# Side-chain changes in a nanobody directed at a DUF2249 protein

The target is a DUF2249 domain-containing protein from Terasakiella.

Target sequence: MTIKANNNYPCDGKIPEGWDLPELKDRVEIKDNCVFADLTGLSAPTPMVGTLKILEQLSTEQHFEGLYPHSPIQLFPHLNENGWSWEVLEKTPKGVTLKIFKESKTA

Starting nanobody, numbered sequentially along the chain: QVQLQESGGGLVQAGGSLRLSCKASGIIVSRNYMTWYRQAPGKERELVALIMKDGTSNTVDSVKGRFTISRDNVQNTVYLEMNNLKPEDTAVYYCNAFSIGTGGDYWGQGTQVTVSS

Backbone model:
């Protein structure tokens, strides 16, 4: 959900609106529980920072799909350390689409 | 109560150097991803540099070789050393801290860097 904040000062740790995902401006698409970002055309470390920040904001029902210019090998240790799973959805000459999600535990 | 306070900005001639500081309280800089961003007038805020928990750092291509991010864990402070400054580096520079999971995403108020030709 969109939260509007009229506070440009993070005095209490709040994130000002429009500042939390500058790396991904005009690149993000949200449909149902899928958050998609086209990260082609970006160079290190921007795709990694953008990915990590979007994962911080995902709800437990959401997953992320990123289109990367190359396999984001440097991202994987950070995903493992924080309990994120991933799978490759598509490889083309133009890039790699990676799904990043947390596995649900259903009894 | 997390606070990030930037300092060290100012007016400098092209080719000059500045070192920005980001003093943190309420978080430990070595336990967070620490970054610098900048925002030029009329432009979107952009990432400049990242230092990870293990001290590994990286800068964006436009400043590579000229800017260095570092930190002092005792002073709980992150630095951006800027060399060979150009007029296009003119911007407000922001310190940012974030962690993955339930951690926050915290921003400083910014410090102005102005590079004259």

Every structure and binding outcome here comes from computation, not measurement.

## CDR3 and the helix around target Lys53

The first candidate changes leucine 50 to tyrosine in CDR2, and phenylalanine 98 to tyrosine and serine 99 to arginine in CDR3. Leu50 packs against target Pro45 and Val49, Phe98 rests on target Val49, Leu52 and Lys53, and Ser99 grazes target Glu56. It is a far poorer predicted binder, with no reliable pose. Any of the three larger side chains could be responsible.

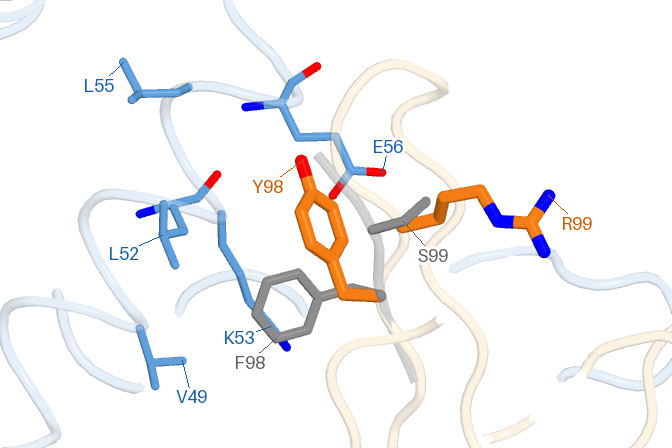
Tyr98 and Arg99 laid onto the earlier pose near target Val49, Leu52, Lys53 and Glu56, with old side chains gray, new ones orange and target residues blue. These views use one predicted model apiece and draw its polar contacts as dashes; the description keeps to bonds found in a majority of the models.

The next combines phenylalanine 98 to tyrosine, serine 99 to methionine and aspartate 105 to glutamate. Asp105, also in CDR3, forms a salt bridge with target Lys53. Again the predicted binder is much poorer and cannot be placed confidently. Glutamate keeps the charge, so suspicion leans toward the shared tyrosine.

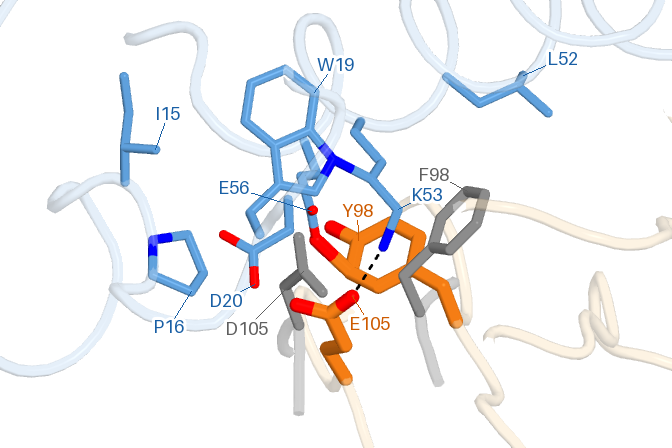
Tyr98 and Glu105 with target Trp19, Asp20, Leu52, Lys53 and Glu56.

Another candidate changes isoleucine 100 to leucine, glycine 103 to leucine and glycine 104 to valine. Ile100 packs on target Leu52 and Asn82, while both glycines skim target Glu56. Predicted binding is essentially unchanged, and the starting sequence remains the working design. Leu100 keeps both contacts and adds target Leu55 and Glu56. The other new side chains hardly reach the target, suggesting that their greasy surface goes unused.

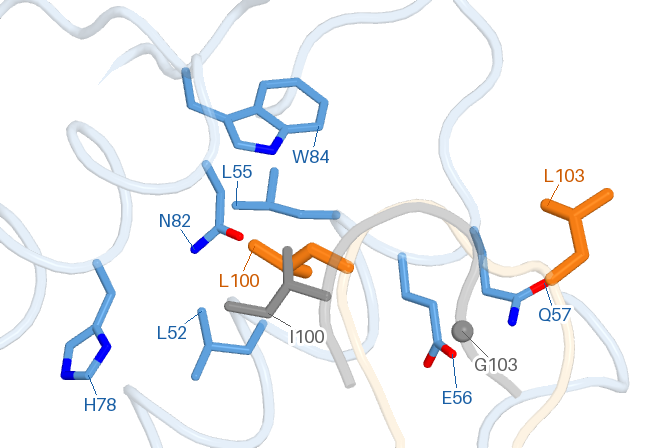
Leu100 and Leu103 with target Leu52, Leu55, Glu56, Gln57 and Asn82.

Phenylalanine 98 to tyrosine is then made alone, adding a hydroxyl to the ring that lies on target Val49, Leu52 and Lys53. The result is a far poorer predicted binder without a dependable pose. This change could therefore account for both earlier losses, probably because a hydroxyl is hard to accommodate against a largely nonpolar helix face.

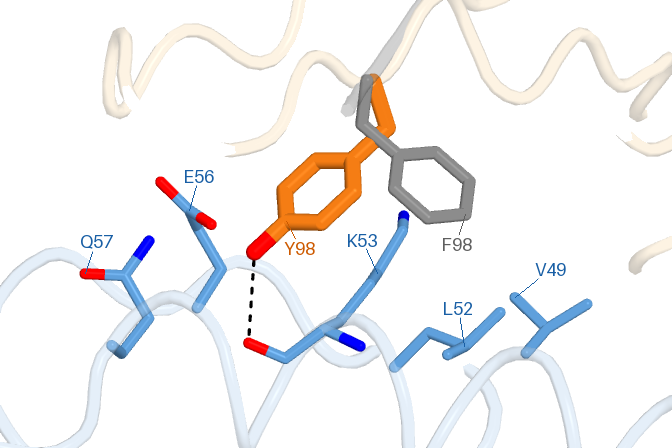
Tyr98 with target Val49, Leu52, Lys53 and Glu56.

Changing aspartate 105 to alanine removes the carboxylate paired with target Lys53. This candidate is a poorer predicted binder. Its pose shifts, leaving Ala105 in faint contact with target Gly18, Asp20 and Leu21. Binder Val60 gains target Pro45, but binder Glu44 and Ile100 lose target Lys25 and Asn82, respectively. The salt bridge appears to help orient the nanobody.

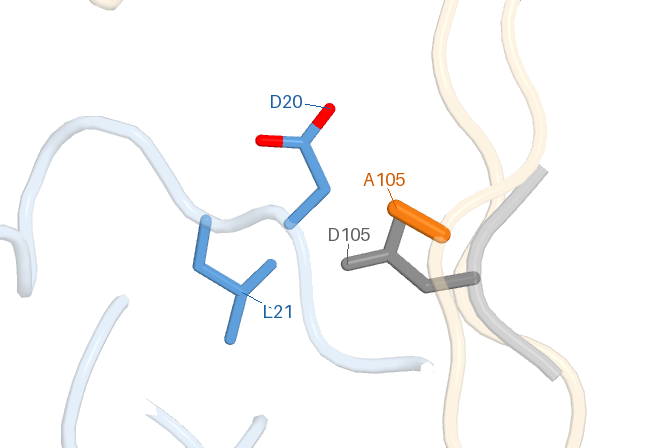
Ala105 near target Asp20 and Leu21, with the old binder laid onto the new pose.

## CDR1, CDR2 and the surface near target His78

The next candidate changes the binder's own lysine 53 to threonine, at a CDR2 position with no persistent target contact. It is a better predicted binder and becomes the working design. Thr53 only brushes target His78. Elsewhere, binder Ile100 gains target Glu56, binder Tyr37 loses its hydrogen bond to target Lys53, and binder Glu44 leaves target Lys25. These mixed contacts do not explain the gain, though shedding a long, charged side chain may help CDR2 settle.

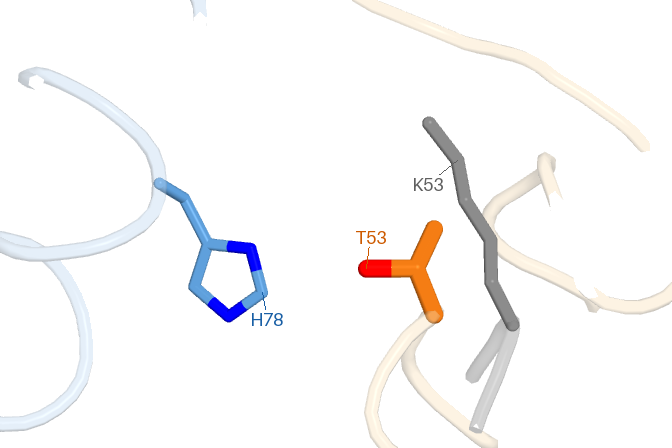
Binder Thr53 beside target His78.

Tyrosine 33 to phenylalanine is combined with leucine 50 to phenylalanine and glycine 104 to serine. Tyr33, in CDR1, packs on target Leu52 and His78 and hydrogen-bonds to the histidine; Leu50 covers target Pro45 and Val49, and Gly104 is peripheral. A much poorer predicted binder results, with no trustworthy pose. Loss of the hydroxyl and crowding at position 50 are both plausible causes.

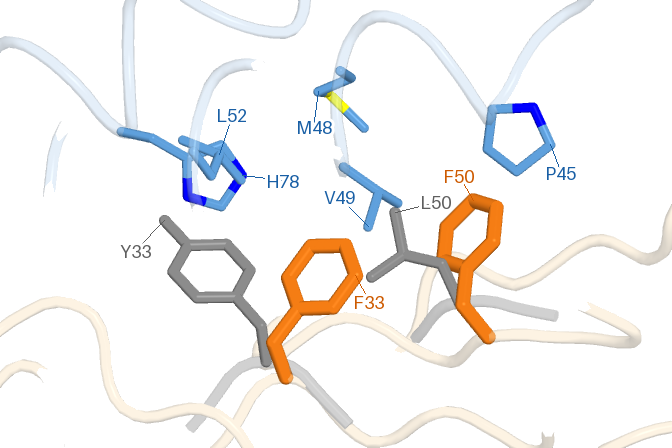
Phe33 and Phe50 with target Pro45, Met48, Val49, Leu52 and His78.

A further candidate changes methionine 52 to tyrosine, aspartate 54 to leucine and aspartate 105 to tyrosine. Met52 lies on target Met48 and His78, and Asp54 just reaches that histidine. Besides its salt bridge, Asp105 now makes a backbone hydrogen bond to target Glu56, whose like charge is close by. The predicted binder is far poorer and its placement uncertain. The missing salt bridge may contribute, as may replacing flexible methionine with a rigid ring.

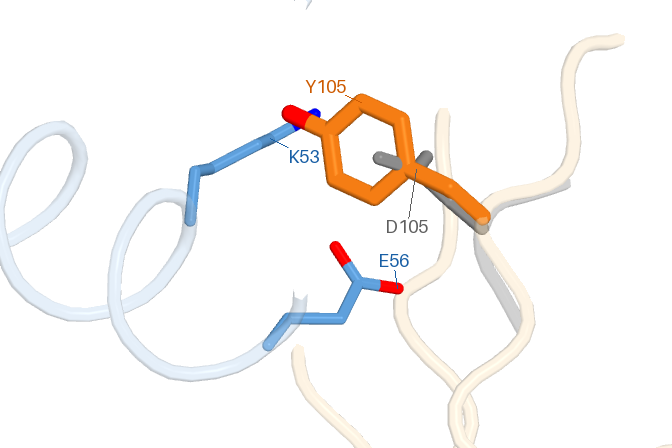
Tyr105 laid onto the earlier pose beside target Lys53 and Glu56.

Tyrosine 33 to phenylalanine returns with aspartate 105 to histidine, altering the partners of target His78 and Lys53. This is a poorer predicted binder. Phe33 preserves the packing but not the hydrogen bond. His105 packs on target Trp19, Lys53 and Glu56, and hydrogen-bonds to Glu56 while retaining the backbone bond. These contacts apparently do not repay the lost polar interactions, whose separate costs are unknown.

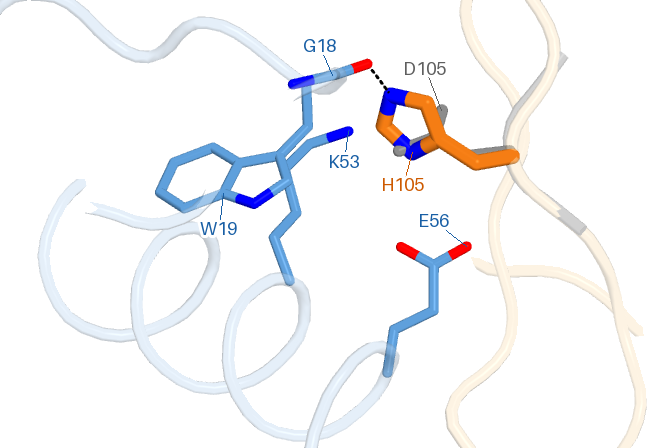
His105 with target Gly18, Trp19, Lys53 and Glu56.

Next come tyrosine 33 to glutamine and glycine 104 to tyrosine, removing the ring from target Leu52 and His78 and adding one near target Glu56. The candidate is a far poorer predicted binder with no settled pose. Glutamine can hydrogen-bond but probably cannot reproduce the aromatic packing, although Tyr104 may also interfere.

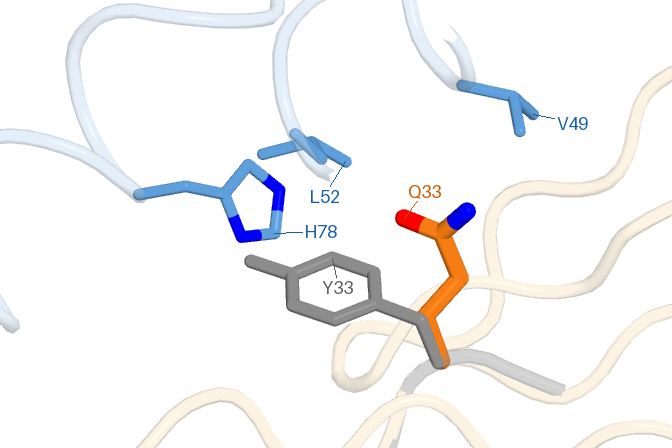
Gln33 laid onto the earlier pose near target Val49, Leu52 and His78.

## The CDR3 contact patch and its CDR2 neighbors

One candidate changes asparagine 96 to leucine, phenylalanine 98 to tryptophan and isoleucine 100 to glutamate. Asn96 hydrogen-bonds to target Lys53, Phe98 packs on target Leu52 and Lys53, and Ile100 contacts target Leu52, Leu55, Glu56 and Asn82. The predicted binder is much poorer, and no convincing complex emerges. Each change is suspect: one removes a polar partner, one enlarges the ring, and one brings charge to a leucine patch.

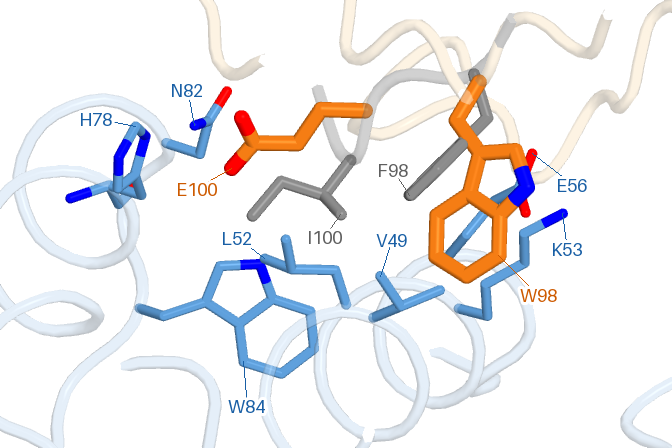
Trp98 and Glu100 laid onto the earlier pose near target Leu52, Lys53, Glu56 and Asn82.

Asparagine 58 to phenylalanine accompanies serine 99 to asparagine and glycine 101 to leucine. Asn58 in CDR2 sits on target Pro45, Ser99 grazes target Glu56, and the Gly101 backbone hydrogen-bonds to target Asn82. This too is a far poorer predicted binder, lacking a reliable pose. Bulky nonpolar groups may fit badly at 58 or 101, but neither is tested alone.

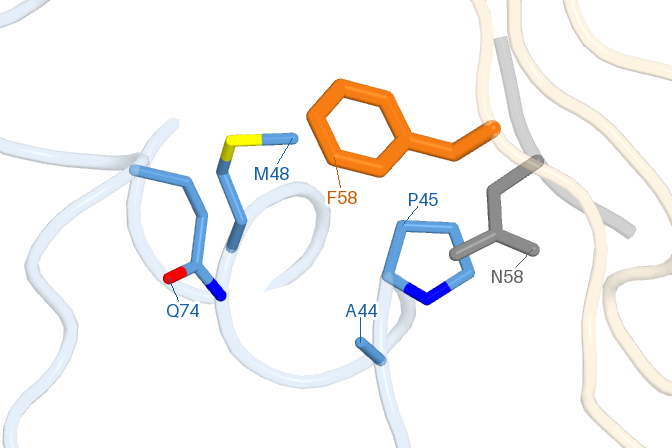
Phe58 with target Ala44, Pro45, Met48 and Gln74.

Changing tyrosine 33 to aspartate and aspartate 105 to phenylalanine alters the residues bonded to target His78 and Lys53. The outcome is a much poorer predicted binder that cannot be confidently positioned. Losing both aromatic packing and a salt bridge is the likely reason.

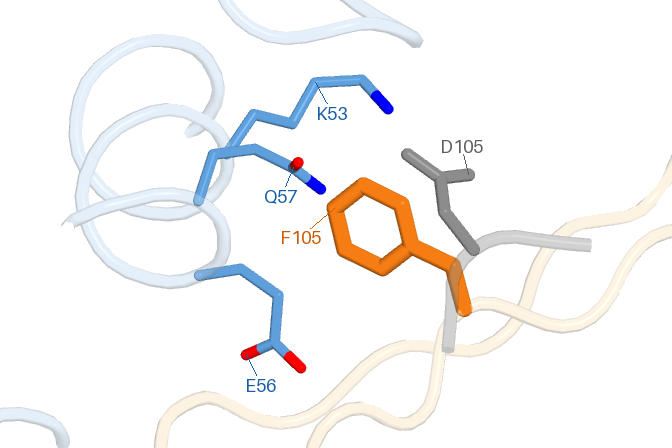
Phe105 with target Lys53, Glu56 and Gln57.

Serine 99 to threonine and threonine 102 to glycine affect one residue that skims target Glu56 and another with no lasting contact. The pair gives a better predicted binder, and both enter the working design. Neither position gains a contact, but binder Ile100 acquires a backbone hydrogen bond to target Trp84. A branched residue at 99, a flexible one at 102, or both may reshape the loop favorably.

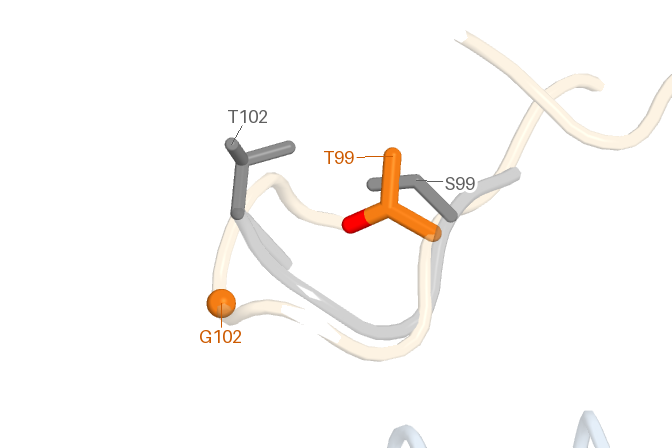
Thr99 and Gly102, with no target residue close enough to be drawn.

Leucine 50 to proline is paired with phenylalanine 98 to tyrosine. Leu50 still meets target Pro45 and Val49, and Phe98 now spans target Leu52, Lys53 and Glu56. The candidate is a far poorer predicted binder, although it retains a pose. Pro50 keeps both contacts, Tyr98 loses Glu56, and the bond from Ile100 to target Trp84 disappears. The hydroxyl probably disturbs the fit again, and proline may strain its strand.

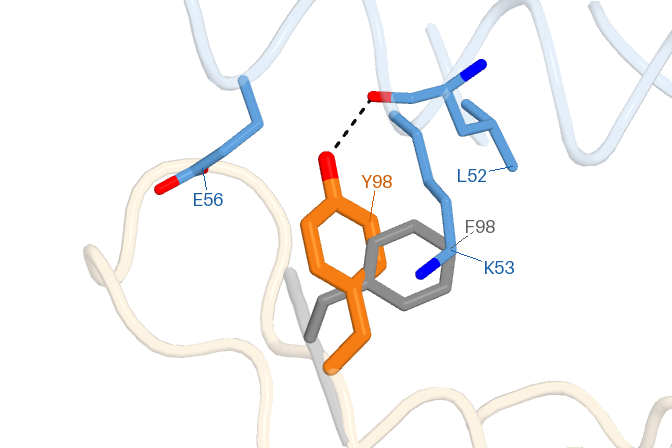
Tyr98 with target Leu52, Lys53 and Glu56.

Another candidate changes threonine 56 to asparagine, asparagine 58 to aspartate and glycine 101 to aspartate. Thr56 has no stable contact, Asn58 packs on target Pro45, and Gly101 now only brushes target Asn82. It is a better predicted binder, and all three changes are kept. Asn56 stays off the target, Asp58 retains Pro45, and Asp101 packs on Asn82. Binder Asp54 gains a hydrogen bond to target His78, and binder Asp105 packs on target Glu56. Small polar side chains may suit these edges, though no single change can be credited.

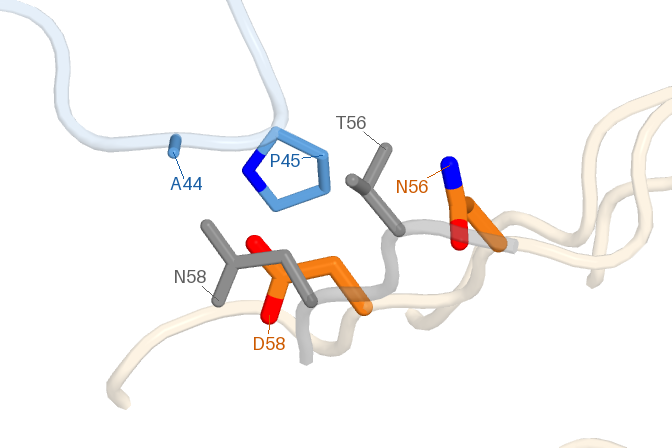
Asp58 and Asn56 with target Ala44 and Pro45.

## The assembled interface

The best design overall carries Thr53, Asn56, Asp58, Thr99, Asp101 and Gly102. It is a far better predicted binder than the start, with a confidently modelled interface.

Final sequence: QVQLQESGGGLVQAGGSLRLSCKASGIIVSRNYMTWYRQAPGKERELVALIMTDGNSDTVDSVKGRFTISRDNVQNTVYLEMNNLKPEDTAVYYCNAFTIDGGGDYWGQGTQVTVSS

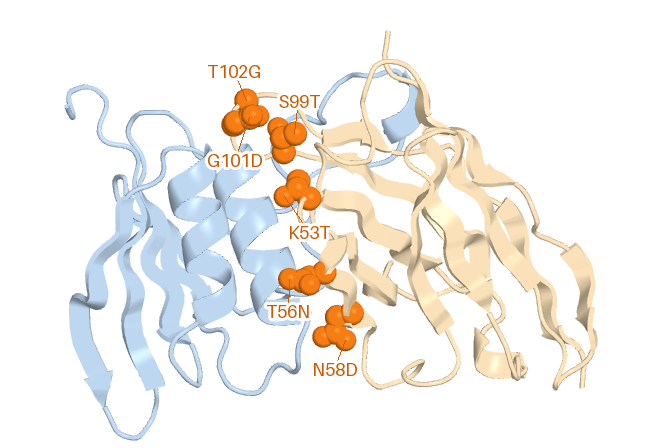
The final complex, with the target pale blue, the binder pale orange and the changed side chains as orange spheres.

The predictions favor nonpolar cover for the target's Pro45, Met48, Val49, Leu52 and Leu55, supplied by binder Leu47, Leu50, Met52, Phe98 and an aliphatic residue at 100. Around this core, they favor Tyr33 and Asp54 at target His78, and Asn96 and a negative Asp105 at target Lys53. The framework contributes too: in the final model, binder Tyr37, Glu44, Arg45 and Asp61 make polar contacts with target Glu23, Lys25, Asp20 and Ser43, respectively.

The clearest things to avoid are tyrosine at 98 and loss of the charge at 105. Replacing Tyr33 or Leu50 also fares badly, though only tested alongside other changes. The predicted gains come from keeping the central contacts and placing small, mostly polar residues at the margins of CDR2 and CDR3.